# Varying an antibody Fv against a pyridine nucleotide-disulphide oxidoreductase

The target is a pyridine nucleotide-disulphide oxidoreductase from Bacillota: MLYPYTVFLDPPLSRVGLTTKEAKAQGYKIKEGTLPVNHMPRHKINNDVRGIFKVVIDEATHKILGATLYGMQSEELINIIKLAIDQDLDYTILRDSIYTHPTMIESFNDLFNI

The starting Fv, with heavy (H:) and light (L:) chains each numbered sequentially, is: VH: QVQLQESGPGLVKPSETLSLTCTVSGFSVSDYNNHWVRQAPGKGLEWLGVILIEGDEFYNTPFTSRLTISVDTSKNQFSLKLSSVTAADTAVYYCARLYSDYLDHWGQGTLVTVSS VL: EIVLTQSPDFQSVTPKEKVTITCRASQSVNIYLHWYQQKPDQSPKLLIKHASTLESGIPSRFSGSGSGTDFTLTINSLEAEDAATYYCQQGVTLPYTFGQGTKLEIK

All structures and binding outcomes here are computed predictions, and none has been measured.

## H:Leu52Ile and L:Tyr32Thr

What happens when H:Leu52Ile and L:Tyr32Thr bring in β-branched side chains? The predicted effect is strongly negative, so the starting design remains the baseline. H:Ile52 still rests against target Leu13. L:Thr32 still meets target Arg50, but lacks the tyrosine's hydrogen bond to the Asn47 backbone. Other losses include the salt bridge from H:Glu57 to target Lys21, and neither substitution can be blamed alone.

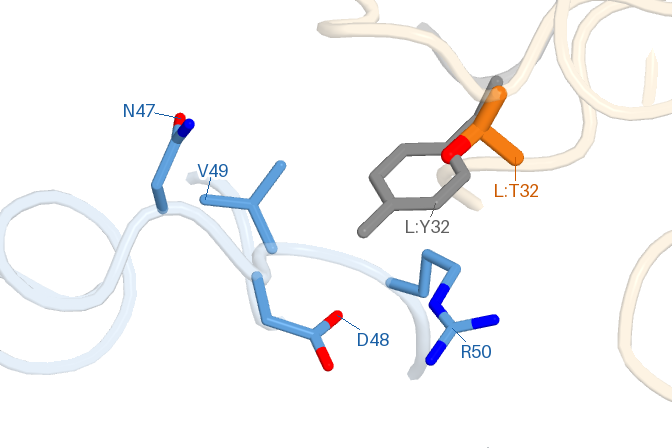
L:Tyr32Thr is shown with the old side chain gray, the new one orange, and target Asn47, Asp48, Val49 and Arg50 blue. The close-ups each come from a single predicted structure, whose polar contacts are dashed; the text counts only contacts that most of the models share.

## H:Asn33Phe

Does CDR-H1 benefit from the aromatic ring of H:Asn33Phe? This step is predicted to impair binding and is dropped. A hydrogen bond to target Tyr70 gives way to packing against Leu9, Leu13 and Tyr70. Meanwhile H:Ile53 loses target Val7 and Leu9, and H:Glu54 loses target Tyr5, suggesting that the ring crowds out CDR-H2.

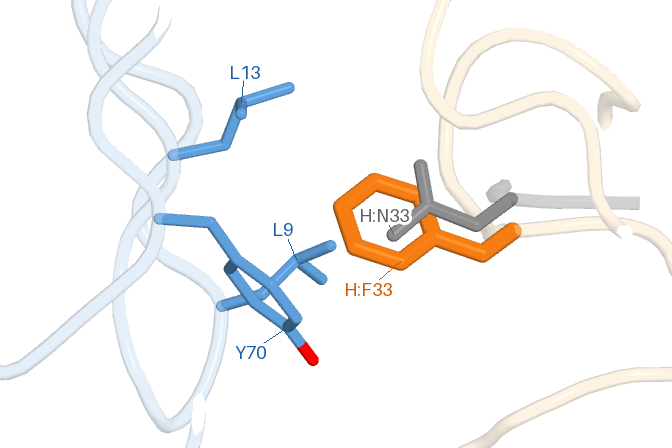
H:Asn33Phe appears with target Leu9, Leu13 and Tyr70.

## H:Ser100Asn and L:Leu94Phe

How do H:Ser100Asn and L:Leu94Phe fare together? They are predicted to improve binding, and both enter the baseline. In CDR-H3, the serine's hydrogen bonds to target Asp10 and Arg50 are replaced by simple packing against Asp10. In CDR-L3, leucine only grazes target Ile52, whereas phenylalanine lies against Ile52 and Tyr70. The larger ring plausibly covers this hydrophobic patch better, though the step does not isolate it.

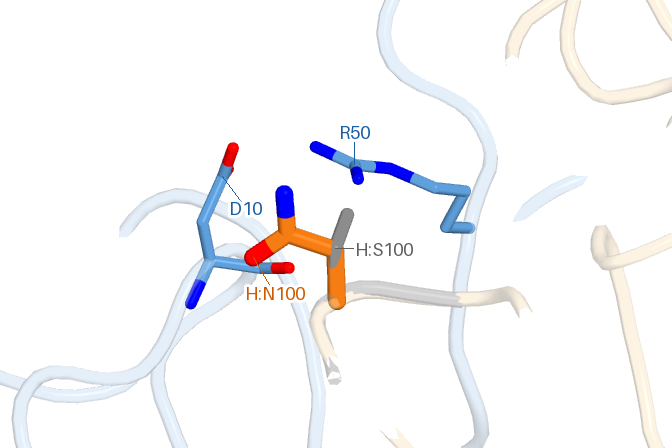
H:Ser100Asn is drawn with target Asp10 and Arg50.

## H:Leu98Gln

Does the polar amide of H:Leu98Gln make a difference? Predicted binding is essentially unchanged, and the baseline stands. Leucine scarcely reaches target Tyr70, while glutamine hydrogen-bonds to it. That bond may only repay the cost of taking water away from the amide.

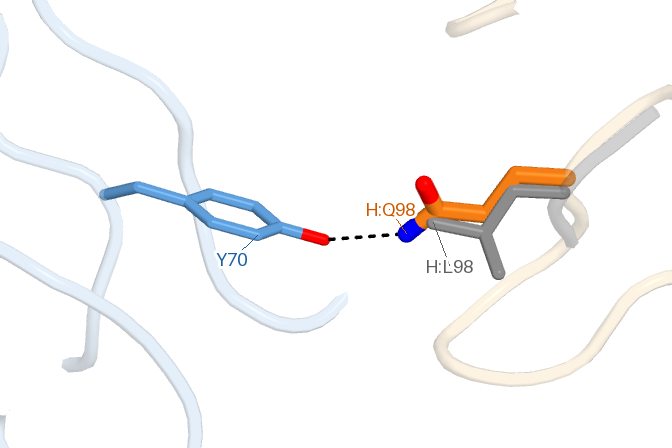
H:Leu98Gln is shown beside target Tyr70.

## L:Gly91Asp

What comes of adding a charge to CDR-L3 with L:Gly91Asp? The predicted effect is negative, and glycine stays. Both residues merely brush target Arg50, so the acid gains no salt bridge. Elsewhere, H:Asp56 gains packing against target Lys54 while H:Glu57 loses its backbone hydrogen bond there. An unpaired charge or lost backbone freedom could explain the cost.

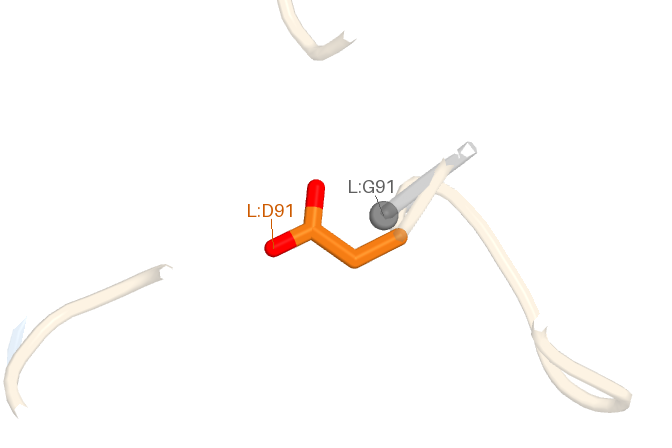
L:Gly91Asp is shown with no target residue close enough to draw.

## L:Val92Ile and L:Phe94Leu

What if L:Val92Ile accompanies the reversal L:Phe94Leu? The pair is predicted to impair binding and is set aside. Isoleucine keeps the valine's contacts with target Asn38, Val49 and Gly51. Leucine, however, gives up the ring's packing against target Ile52 and Tyr70, making it the likelier, though unproven, cause.

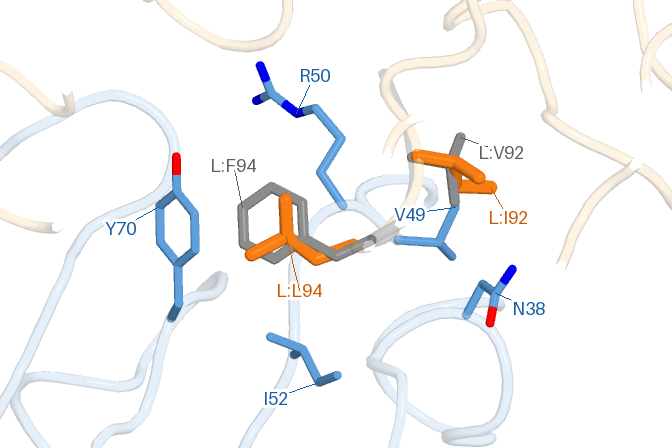
L:Val92Ile and L:Phe94Leu appear with target Asn38, Val49, Arg50, Ile52 and Tyr70.

## H:Asp56Asn and L:Gly91Asp

How does the Fv respond when H:Asp56Asn removes a charge and L:Gly91Asp adds one? The predicted effect is severely negative, and neither is kept. In the baseline, H:Asp56 forms a salt bridge with target Lys54, hydrogen-bonds to Thr68 and touches Thr19, while L:Gly91 skims target Arg50. The variant cannot be placed reliably on the target, so its contacts are unknown. Since L:Gly91Asp alone costs less, the charge of H:Asp56 probably matters.

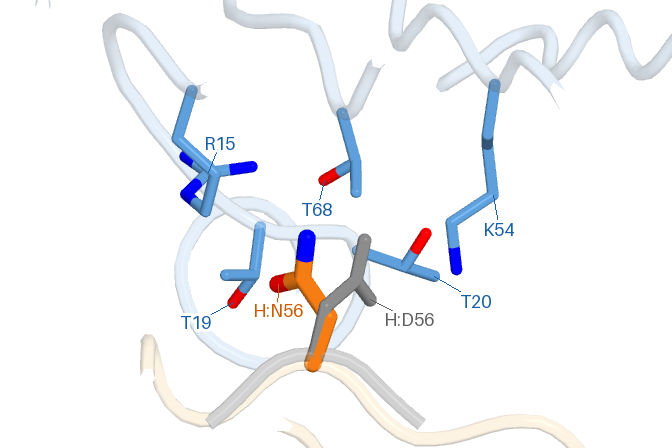
H:Asp56Asn, laid onto the baseline's pose, is shown with target Arg15, Thr19, Thr20, Lys54 and Thr68.

## H:Glu54Gly

What follows when H:Glu54Gly removes a CDR-H2 side chain? Binding is predicted to improve, and glycine joins the baseline. Glutamate leans on target Tyr5 and Arg15, which glycine hardly contacts. The surroundings shift too: H:Ile53 trades target Leu9 for Leu13, and H:Asn100 gains a backbone hydrogen bond to target Tyr70, although H:Glu57 loses its own to target Lys54. Glycine may let the loop settle more comfortably.

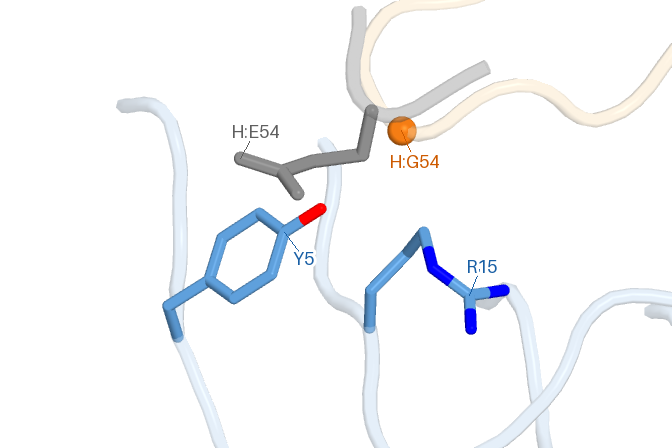
H:Glu54Gly is drawn with target Tyr5 and Arg15.

## L:Tyr96Leu

Does replacing a CDR-L3 ring through L:Tyr96Leu matter? The predicted effect is neutral, and tyrosine is retained. Neither residue makes lasting contact with the target, which probably explains the tolerance, although H:Ile53 slips off target Leu13.

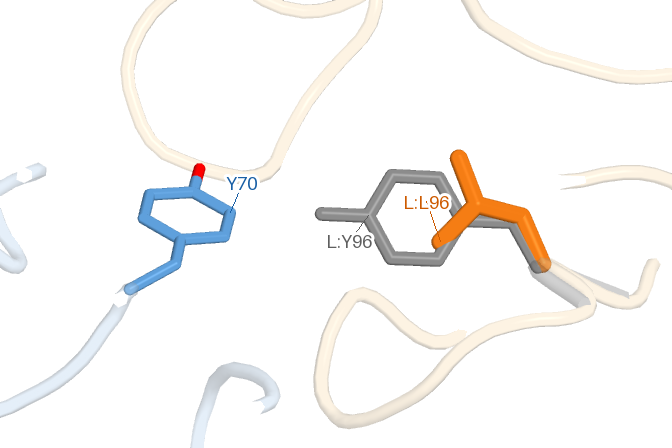
L:Tyr96Leu appears with target Tyr70.

## L:Asn30Asp and L:Tyr32Leu

How does CDR-L1 take L:Asn30Asp with L:Tyr32Leu? Predicted binding holds about level, leaving the baseline as it is. Both positions lose their hydrogen bonds to target Asn47, but leucine still lies against target Arg50. Those bonds seem dispensable, though contacts regained in CDR-H2 may mask a cost.

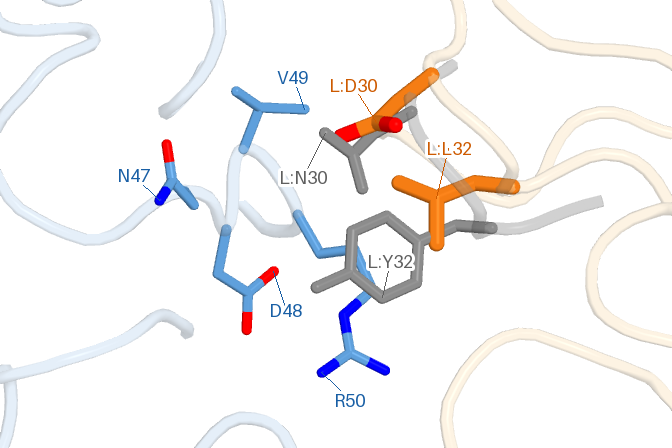
L:Asn30Asp and L:Tyr32Leu are shown with target Asn47, Asp48, Val49 and Arg50.

## H:Leu52Ser

What does a small polar residue do in H:Leu52Ser? It is predicted to impair binding, so leucine remains. Leucine sits against target Leu13, while serine falls almost out of reach, and H:Ile53 loses Leu13 as well. This nonpolar spot appears to need hydrophobic cover.

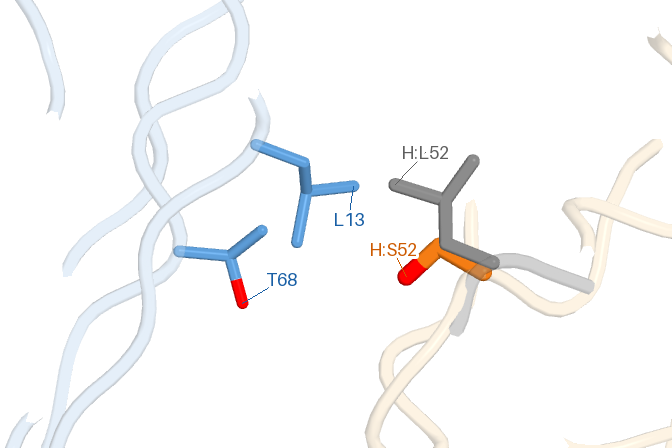
H:Leu52Ser is drawn with target Leu13 and Thr68.

## L:Val92Thr

Is anything gained or lost when L:Val92Thr swaps a methyl for a hydroxyl? Little changes in predicted binding, and the baseline keeps valine. Threonine loses the packing against target Asn38 and Val49 but preserves the backbone-to-backbone hydrogen bond with Gly51. The main chain may be this position's more important part.

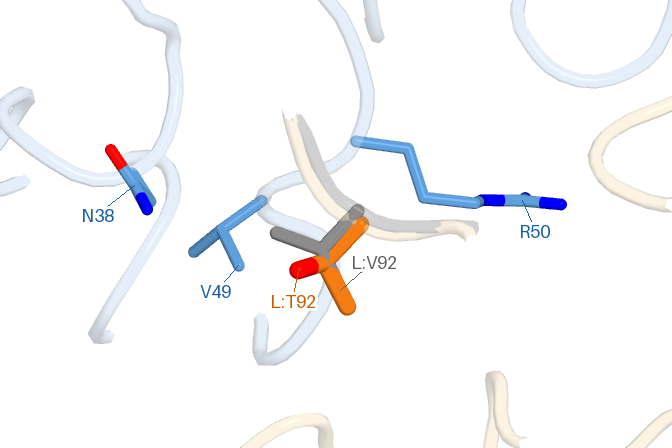
L:Val92Thr appears with target Asn38, Val49 and Arg50.

## H:Asp31Ser and H:Leu98Gln

What happens when H:Leu98Gln returns alongside H:Asp31Ser? The predicted effect is positive, and both are carried forward. Glutamine again turns a glancing contact with target Tyr70 into a hydrogen bond, while neither H:Asp31 nor H:Ser31 steadily touches the target. Among other shifts, framework residue H:Ile69 gains a backbone hydrogen bond to target Lys21, and H:Asp56 loses its salt bridge to target Arg15. Glutamine alone is neutral on an earlier baseline, so the serine or the combination may be responsible, but the contacts do not settle it.

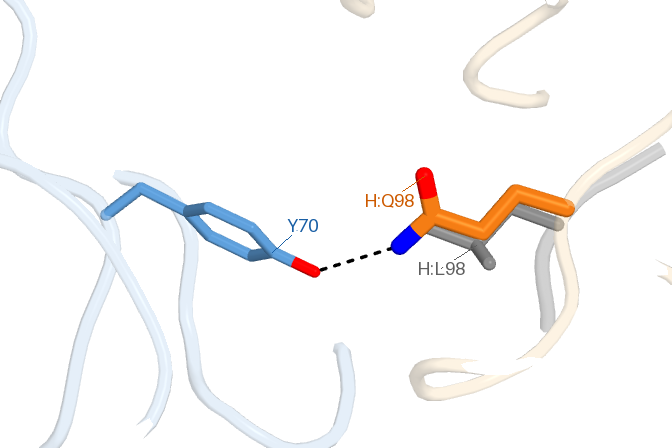
H:Leu98Gln is drawn with target Tyr70.

## H:Ile53Pro and H:Gly54Phe

Do H:Ile53Pro and H:Gly54Phe suit CDR-H2? Together they are predicted to impair binding and are not adopted. Proline keeps contact with target Val7 and exchanges Leu9 for Leu13, while phenylalanine adds packing against target Tyr5 and Val7. Both restrict the backbone, so strain may outweigh the added contact.

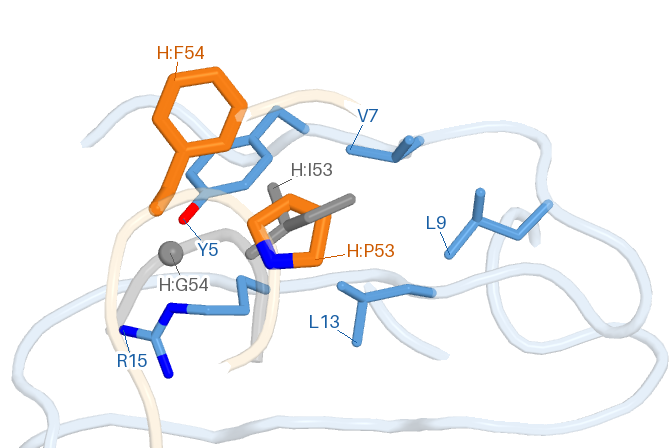
H:Ile53Pro and H:Gly54Phe are shown with target Tyr5, Val7, Leu9, Leu13 and Arg15.

## H:Leu52Val and H:Ile53Leu

What about the conservative pair H:Leu52Val and H:Ile53Leu? Their predicted effect is negative, and the baseline is unchanged. Valine still meets target Leu13, and H:Leu53 adds Leu13 to the isoleucine's contacts with target Val7 and Leu9. The contacts do not explain this result, though side-chain branching may matter.

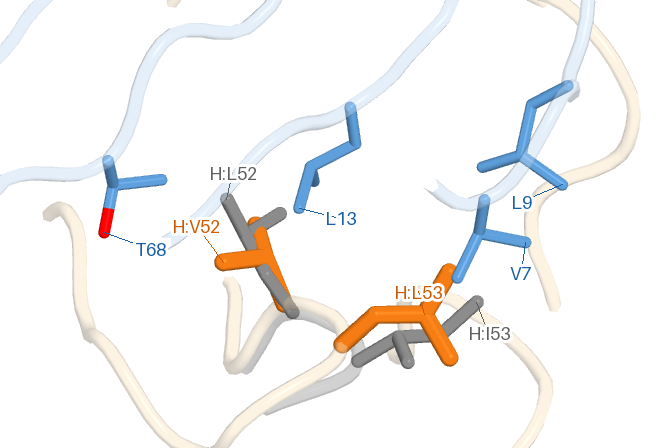
H:Leu52Val and H:Ile53Leu appear with target Val7, Leu9, Leu13 and Thr68.

## What the predictions favor

The best design carries H:Asp31Ser, H:Glu54Gly, H:Leu98Gln, H:Ser100Asn and L:Leu94Phe. Its interface is confidently modelled, and it is predicted to bind far better than the start.

Its sequence is: VH: QVQLQESGPGLVKPSETLSLTCTVSGFSVSSYNNHWVRQAPGKGLEWLGVILIGGDEFYNTPFTSRLTISVDTSKNQFSLKLSSVTAADTAVYYCARQYNDYLDHWGQGTLVTVSS VL: EIVLTQSPDFQSVTPKEKVTITCRASQSVNIYLHWYQQKPDQSPKLLIKHASTLESGIPSRFSGSGSGTDFTLTINSLEAEDAATYYCQQGVTFPYTFGQGTKLEIK

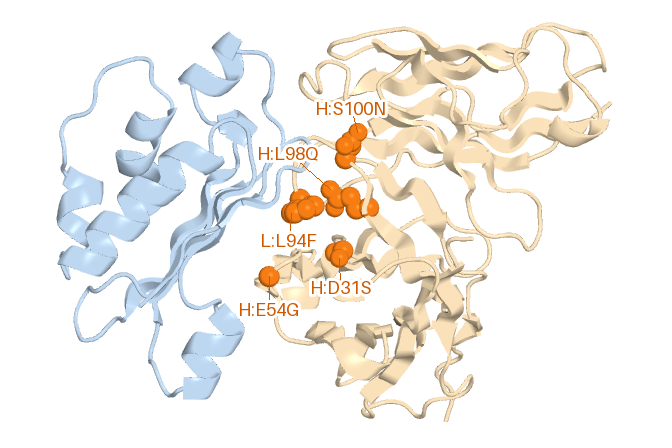
The whole final complex shows the target in pale blue and the binder in pale orange, with side chains that differ from the start as orange spheres.

The predictions favor hydrophobic cover for the target's nonpolar residues: H:Leu52 on Leu13, H:Ile53 on Val7 and Leu9, and the rings of H:Phe58 and L:Phe94 on Ile52. Target Tyr70 accepts both packing from L:Phe94 and a hydrogen bond from H:Gln98, a residue that accompanies a gain only alongside H:Ser31.

The target's basic residues pair with acids: Lys54 with H:Asp56, Lys21 with H:Glu57, and Arg50 with H:Asp101. Of these acids, only H:Asp56 is varied, and never alone. L:Tyr32 also covers target Arg50, where leucine appears tolerable, and L:Val92 supplies a backbone bond to target Gly51 that threonine preserves.

The predictions also favor the small, flexible H:Gly54. They argue against a bulky ring at H:Asn33, an acid at L:Gly91 and a small polar residue at H:Leu52, and probably against neutralizing H:Asp56 or stiffening CDR-H2.